# Fitting a minibinder to a bacterial nucleotidyltransferase

This site on a bacterial nucleotidyltransferase poses a mixed chemical problem. A proline-rich loop lies among leucine-bearing helices, with a short strand and charged side chains nearby. A binder has to cover the greasy surface while giving partners to the polar groups it takes away from water.

Target sequence: MPALQADEIFACLGRHKVSYVVIGGLAAVLHGSPLPTLDVDICPSREPGNLEGLAAALREMDARIRTPDSPEGLRFACDAQFLGSLRLVNLVTRFGDLDVAFEPSGTTGFSDLEPRAVVMTIKEMELRVAALGDLIRSKEAASRPKDQRSLPLLRLLLEEVEKRRREPCS

Starting minibinder, 83 residues: NETEEELEDKFRKYRLDPHPLKPRDEVIEQVKSMSPSQKKHYLKRLLRDIDIFKRLEENGFDDDEEHKEAKEFVKELIKLLEQ

Structure prediction before any mutation:
């Protein structure tokens, strides 16, 4: 199983000027989670120009629909119209697994998450990473037991961030 | 004389956090190439990771193989840094 190359995914999205917020397990890692993640989760803007850029980036990465029964993934019509019709698509790319969620649980999507997103610099790239409060809000709205299992970690991370803000020299 | 925050920003700015996102052999090589101040900062980070694992375990939210493997790797890295 190929290792996740998240920086290559971000670099490709950047070349195509895609606007997105990093969410999910990778966002938790970027906030300090010690647990590894198996994929990149993003919430991109639905603006038509952004969907064109996203489609181009996904084609460059040879993105295919990820299913349990097809490890290579399924080819699909990777264009702005198809992407605009989706709430969520799970993909496999040449750089690892990529999940695109236009409307994460408990949110209305990019415009909901972006104003509070934390800007982080990774290998000279600026990434918008969902705020811990929004990650928690989204997981609380999710109905699956595994989404509920991530809440204790996210709350501990938030406690650590708030603790560092109150004790900056230690 | 780098501060803890300057070191954290440096790791975030120029590369991803070594152990959650990188193959383990790359993380080990990165640790071996760190300066003394980088090693000190990374050790503090890894001890914080151990505390997070402990707090999850105390609340019963940690009973899977992914947690166990991540914790064991963090312990391995701490051992390497203390040589």
């Amino acid at each position: 199983m190929p290792a996740l190359q998240a920086d290559e995914i971000f670099a490709c999205l950047g070349r195509h000027k895609v606007s997105y917020v990093v969410i999910g397990g990778l966002a938790a890692v970027l906030h300090g989670s010690p647990l590894p993640t198996l994929d990149v989760d993003i919430c991109p803007s639905r603006e038509p120009g952004n969907l064109e850029g996203l489609a181009a980036a996904l084609r460059e990465m040879d993105a295919r629909i990820r299913t349990p029964d097809s490890p290579e993934g399924l080819r699909f019509a990777c264009d702005a119209q198809f992407l605009g019709s989706l709430r969520l698509v799970n993909l496999v790319t040449r750089f690892g697994d990529l999940d695109v969620a236009f409307e994460p649980s408990g949110t209305t999507g990019f415009s909901d998450l972006e104003p509070r997103a934390v800007v982080m610099t990774i290998k000279e790239m600026e990434l918008r990473v969902a705020a811990l409060g929004d990650l928690i809000r989204s997981k609380e709205a999710a109905s699956r037991p595994k989404d509920q299992r991530s809440l204790p970690l996210l709350r501990l991370l938030l406690e650590e961030v708030e603790k560092r803000r109150r004790e900056p020299c230690s | 004389n780098e501060t803890e925050e300057e070191l954290e920003d440096k790791f975030r700015k120029y590369r991803l956090d070594p152990h959650p996102l990188k193959p383990r052999d790359e993380v080990i090589e990165q640790v071996k190439s760190m300066s003394p101040s980088q090693k000190k900062h990374y050790l503090k980070r890894l001890l914080r990771d151990i505390d997070i694992f402990k707090r999850l375990e105390e609340n019963g939210f940690d009973d899977d193989e992914e947690h166990k493997e991540a914790k064991e790797f963090v312990k391995e890295l701490i051992k390497l840094l203390e040589q």

All structures and binding effects here are computed, not measured. Each variant makes one or more swaps in the binder that is the running best at that point.

Variant 1. R48D reverses a charge in the binder's third helix, where arginine sits near the target's positive R164. With this swap, predicted binding appears unaffected. The aspartate only grazes R164, so removing the apparent repulsion seems to buy little. The starting design stays.

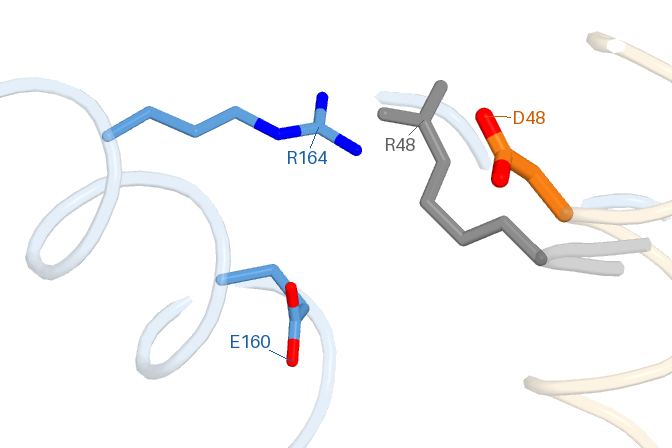
R48D beside target E160 and R164, with the old side chain gray, the new one orange and target residues blue. In every panel, a dashed line is a polar contact in that particular model; only those that persist from model to model count as bonds in the text.

Variant 2. E66R replaces a fourth-helix glutamate that rests on target P36. The variant is expected to fall far short of the running best and is dropped. The binder docks differently, with R66 forming a salt bridge to target E72 near target R64. The reversed charge may favor a competing placement.

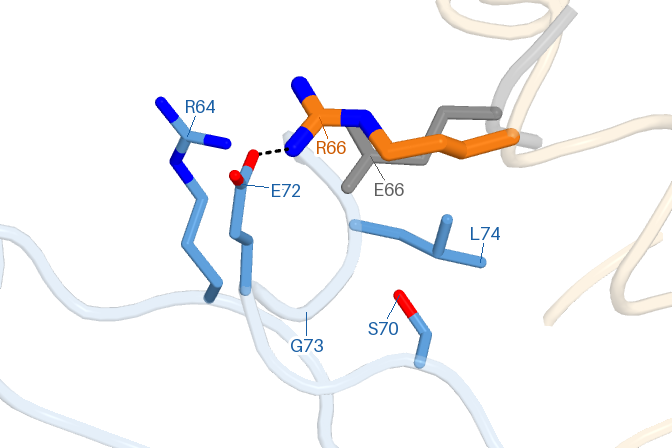
E66R near target R64 and E72, with the old binder overlaid on the new pose.

Variant 3. R12A trims a first-helix arginine that lies against target M120. The predicted interaction becomes stronger, and the swap is kept. Alanine makes no lasting contact, but binder R48 now hydrogen-bonds to the backbone of target G32 and pairs with target E160. Losing the long side chain may let the binder settle better elsewhere.

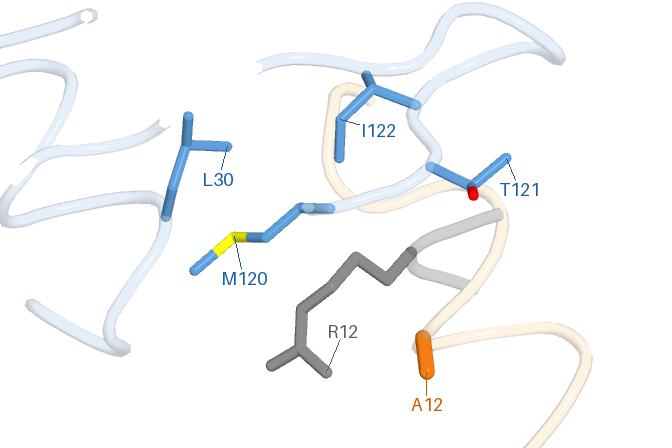
R12A with target L30, M120, T121 and I122.

Variant 4. P20Y+R48N+L56F+F61I changes the loop proline on target V29 and P34–P36, the arginine at target G32 and E160, and two residues covering the target's P152/L153/L156 patch. Modelled binding appears greatly diminished, and the set is discarded. No reliable docking emerges, so contacts cannot single out a cause.

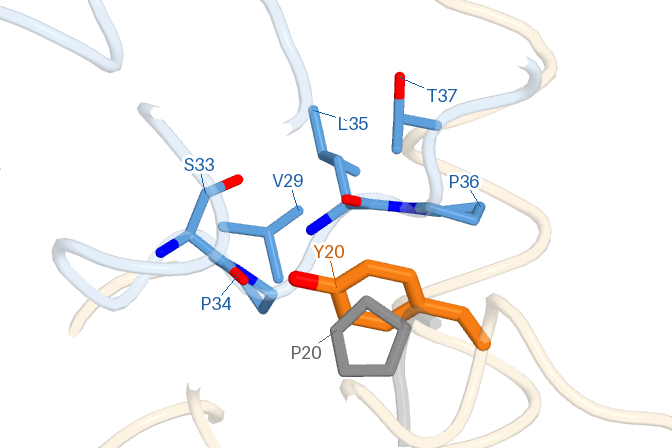
P20Y overlaid on the earlier pose, with target V29 and S33–T37.

Variant 5. P18F replaces a loop proline that just brushes target V29. The variant is expected to surpass the running best and takes its place. Phenylalanine finds no steady partner, yet binder R15 gains a hydrogen bond to target V29's backbone, while binder K13 and L16 gain contact with target K123 and A6, respectively. Removing proline's constraint may help the loop arrange itself.

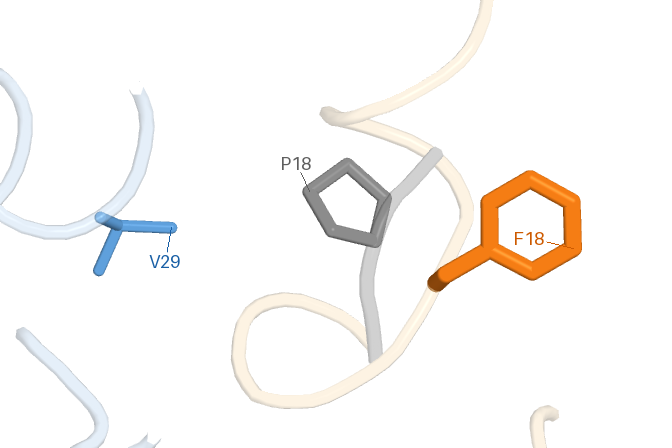
P18F with target V29.

Variant 6. R15F+L16I+D49W+D51H alters an arginine bonded to the backbone of target V29 and S33, a leucine on target A6, D7, F10 and I122, and aspartates near target P34 and E160. The predicted interaction is far weaker, so none is kept. W49 and H51 make new hydrogen bonds, but F15 disengages and I16 touches only target L30 and I122. The loop's losses probably outweigh the gains.

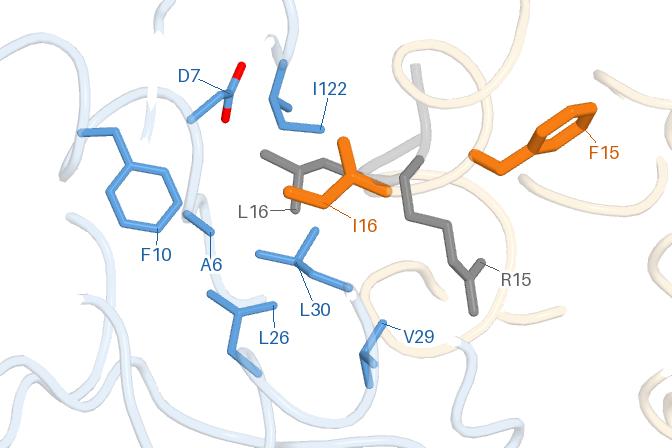
L16I and R15F with target A6, F10, V29, L30 and I122.

Variant 7. P20A removes the ring nestled against target V29, P34, L35 and P36. Computed binding appears sharply diminished, and proline stays. Alanine merely skims target L4, L26 and T37, and binder K13 and R15 lose hydrogen bonds to the target backbone. Proline likely supplies both a snug fit and a loop shape that positions its neighbors.

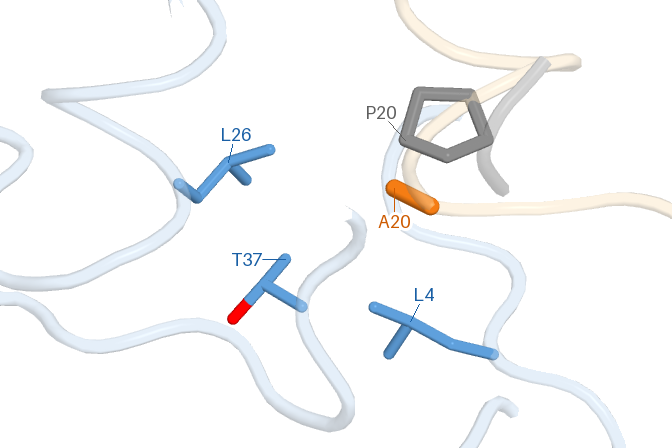
P20A with target L4, L26 and T37, the old binder overlaid on the new pose.

Variant 8. R15A+P20N+L47R+R55K changes that proline, the backbone-binding R15, a leucine without steady contact, and an arginine paired with target E159 and E160. The variant is expected to fall well short and is set aside. The binder shifts: A15 lets go, N20 hardly meets the target loop, and K55 touches target L156 without the salt bridges. Any of these losses could contribute.

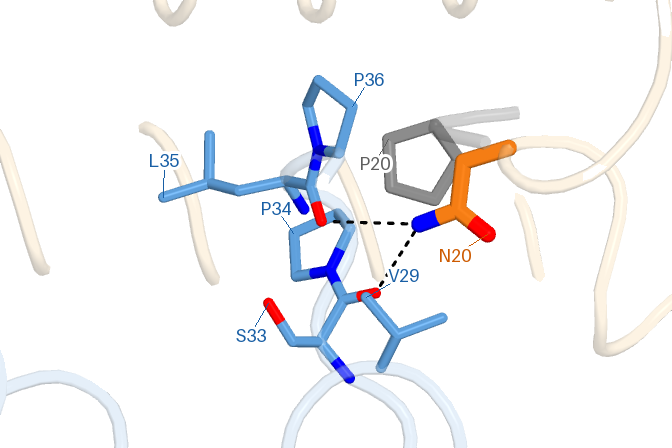
P20N with target V29 and S33–P36.

Variant 9. K13L+D49E+I52V+L56A replaces a lysine engaging target K123 and E124, two residues on target P34, and the leucine on target P152, L153 and L156. The modelled interaction becomes much weaker, and the running best stands. There is no dependable pose to inspect, though shrinking two hydrophobic side chains plausibly loosens the fit.

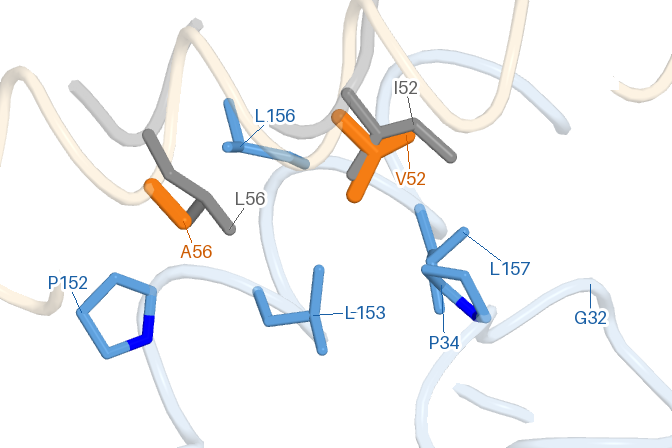
I52V and L56A with target P34, P152, L153 and L156.

Variant 10. D17P replaces a loop aspartate that pairs with target K123 and lies near target D7. With this swap, predicted binding appears diminished, so aspartate stays. P17 meets target V29, but binder K13 and Y14 lose their hold on K123. The missing charge or a stiffer backbone may draw this segment away.

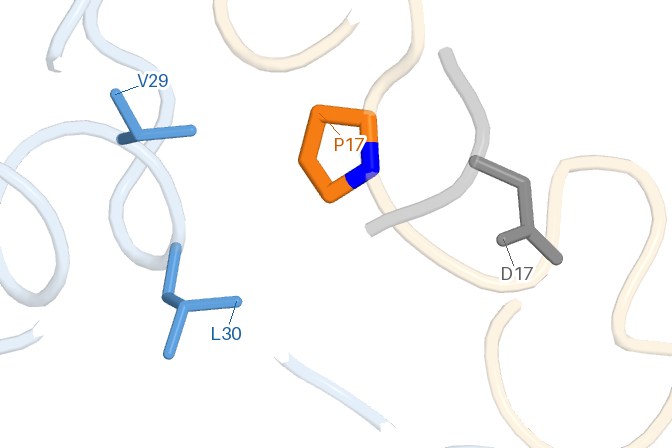
D17P with target V29 and L30, the old binder overlaid on the new pose.

Variant 11. K13A shortens the first-helix lysine that lies against target K123, shares a backbone hydrogen bond with it and forms a salt bridge with target E124. The variant is expected to trail the running best and is dropped. Alanine only brushes target I122, and binder Y14 slips off K123. Lysine's reach and charge both seem useful.

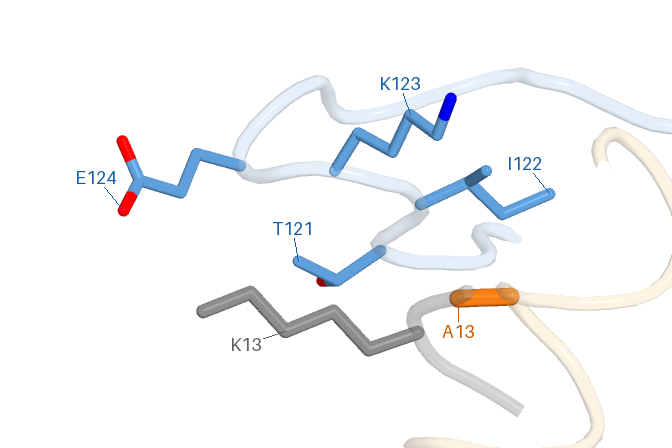
K13A with target T121–E124.

Variant 12. A70H enlarges a fourth-helix residue that scarcely reaches target P34–P36. The predicted interaction is neither stronger nor weaker, and alanine stays. Histidine hydrogen-bonds to P34's backbone and leans on P36, while target E160 trades binder R55 for R48. The cost of burying a polar ring may cancel the added contacts.

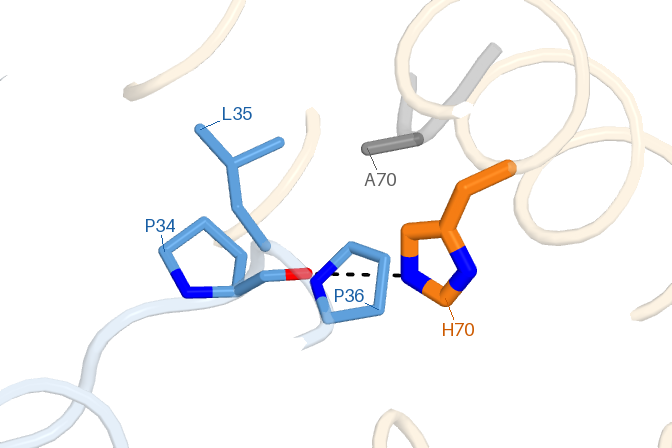
A70H with target P34, L35 and P36.

Variant 13. L21Q+D49H+N59R+E76K changes a loop leucine on target L26 and V29, an aspartate on target P34, and two residues without steady contacts. Computed binding appears enhanced, and all four swaps carry forward. Q21 touches target L26 and P36 and hydrogen-bonds to the backbone of target T37. R59 lies on target L156 and pairs with target E159, H49 stays on P34, and K76 remains unengaged. The new polar links are plausible contributors, but no swap is tested alone.

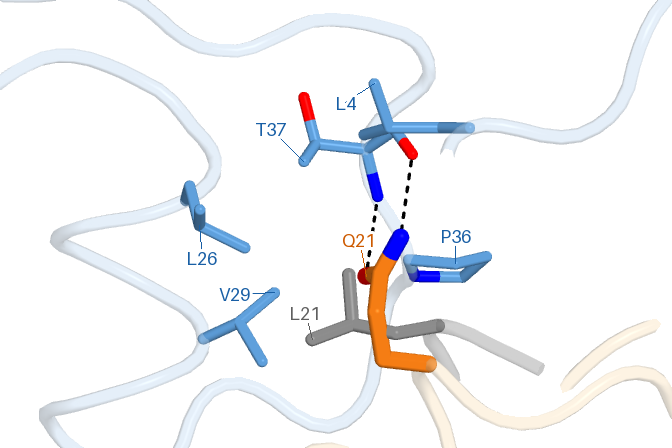
L21Q with target L26, V29, P36 and T37.

Variant 14. Y14V+D17W+P20Y+L56V alters two partners of target K123, the proline on the target loop, and the leucine on target P152, L153 and L156. The variant is expected to bind far less well and is discarded. In a shifted pose, W17 spreads across target F10, L30, I122 and their neighbors, and Y20 bonds to target P34's backbone. These gains apparently cannot replace proline's fit and the lost K123 and P152 contacts.

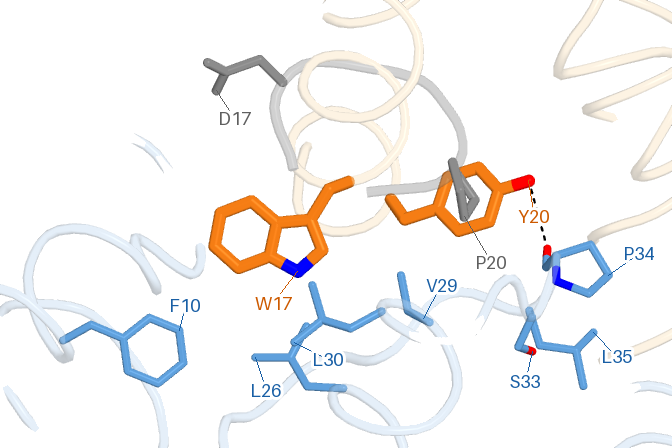
P20Y and D17W with target F10, L26, V29, L30 and P34.

Variant 15. L16F+R59S+F61Y+E66K changes the partners of target L30/I122, L156/E159, P152 and L35, respectively. The predicted interaction is far weaker, and the set is dropped. No trustworthy pose is available to explain this. E66K echoes the charge reversal in variant 2, but the other swaps could matter as much.

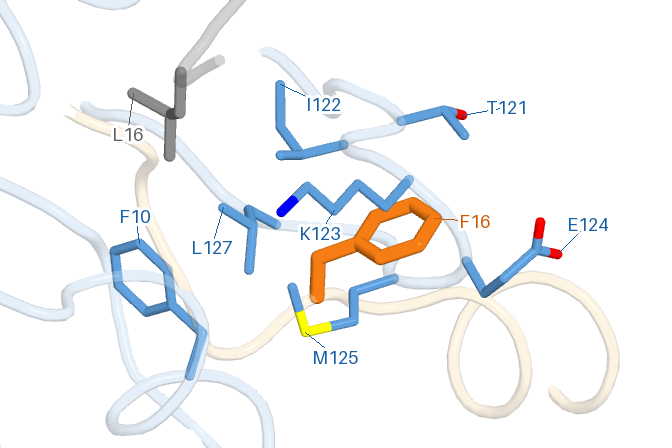
L16F overlaid on the earlier pose, with target F10, I122 and K123.

Variant 16. P20A returns, now next to Q21, again removing the ring on target V29 and P34–P36. Modelled binding appears greatly diminished, and proline is retained. Alanine makes only glancing contacts, the binder shifts, and its K13 loses the backbone bond to target K123. The newer swaps do not seem to lessen the dependence on proline.

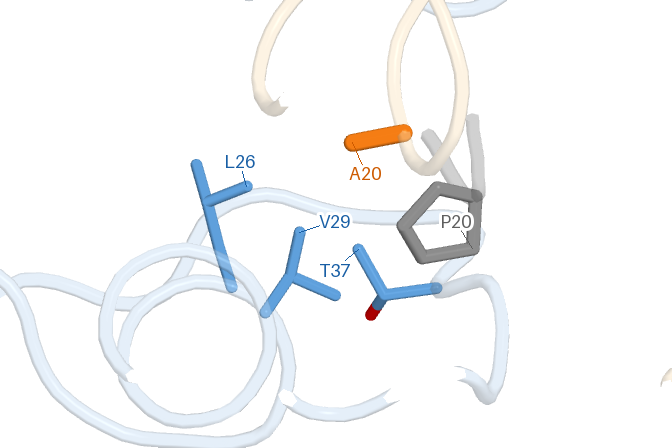
P20A with target L26, V29 and T37, the old binder overlaid on the new pose.

Variant 17. K13W+Y14N+R15L+L56W replaces three residues gripping target L30 and I122–E124, plus the leucine on target P152, L153 and L156. The variant is expected to fall far short and is not kept. W13 covers target A6, F10 and I122, and W56 reaches target L35 and L153, but the pose moves and N14 and L15 disengage. The bulky rings may displace more than they add.

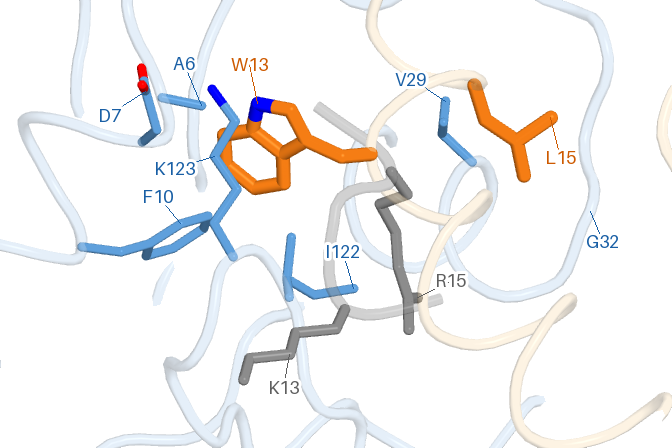
K13W and R15L with target F10, V29, I122 and K123, the old binder overlaid on the new pose.

Variant 18. P20Y+R48I+I52F+F53H changes three residues touching target P34 and the arginine near target R164. The computed interaction is much weaker, leaving the running best unchanged. No convincing docking is found, so crowding around P34 is only a possible explanation.

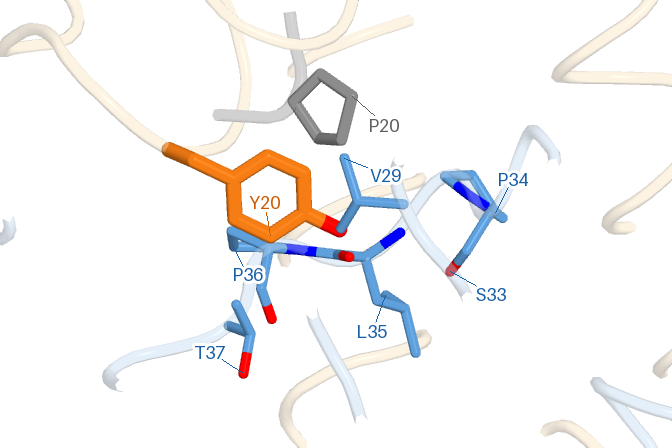
P20Y overlaid on the earlier pose, with target V29 and S33–T37.

The best design overall is variant 13, which carries R12A+P18F+L21Q+D49H+N59R+E76K and is predicted to bind far better than the start.

Final sequence: NETEEELEDKFAKYRLDFHPQKPRDEVIEQVKSMSPSQKKHYLKRLLRHIDIFKRLEERGFDDDEEHKEAKEFVKKLIKLLEQ

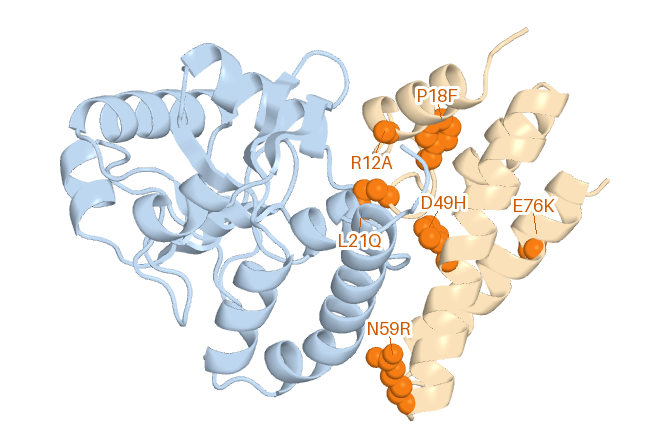
The final complex, with the target pale blue, the binder pale orange and side chains that differ from the start as orange spheres.

The predictions favor a binder that holds three parts of this target. At the target's P34–T37 loop, they favor proline at binder position 20, with hydrophobic I52 and F53 alongside and a hydrogen-bonding Q21. Around target L30 and I122–E124, they favor a long, positive K13 and an acidic D17, supported by Y14, the backbone-binding R15 and aliphatic L16. On the target's P152–E160 helix, they favor hydrophobic L56 and F61, with R55 and R59 reaching the glutamates. Single swaps back P20, K13 and D17; the other preferences rest on contacts and combined swaps.

Away from steady contact, the predictions prefer alanine to arginine at binder position 12 and phenylalanine to proline at 18. They argue against replacing P20, putting proline at 17 or a positive charge at 66, and trading the polar contacts of positions 13–17 for aromatic bulk.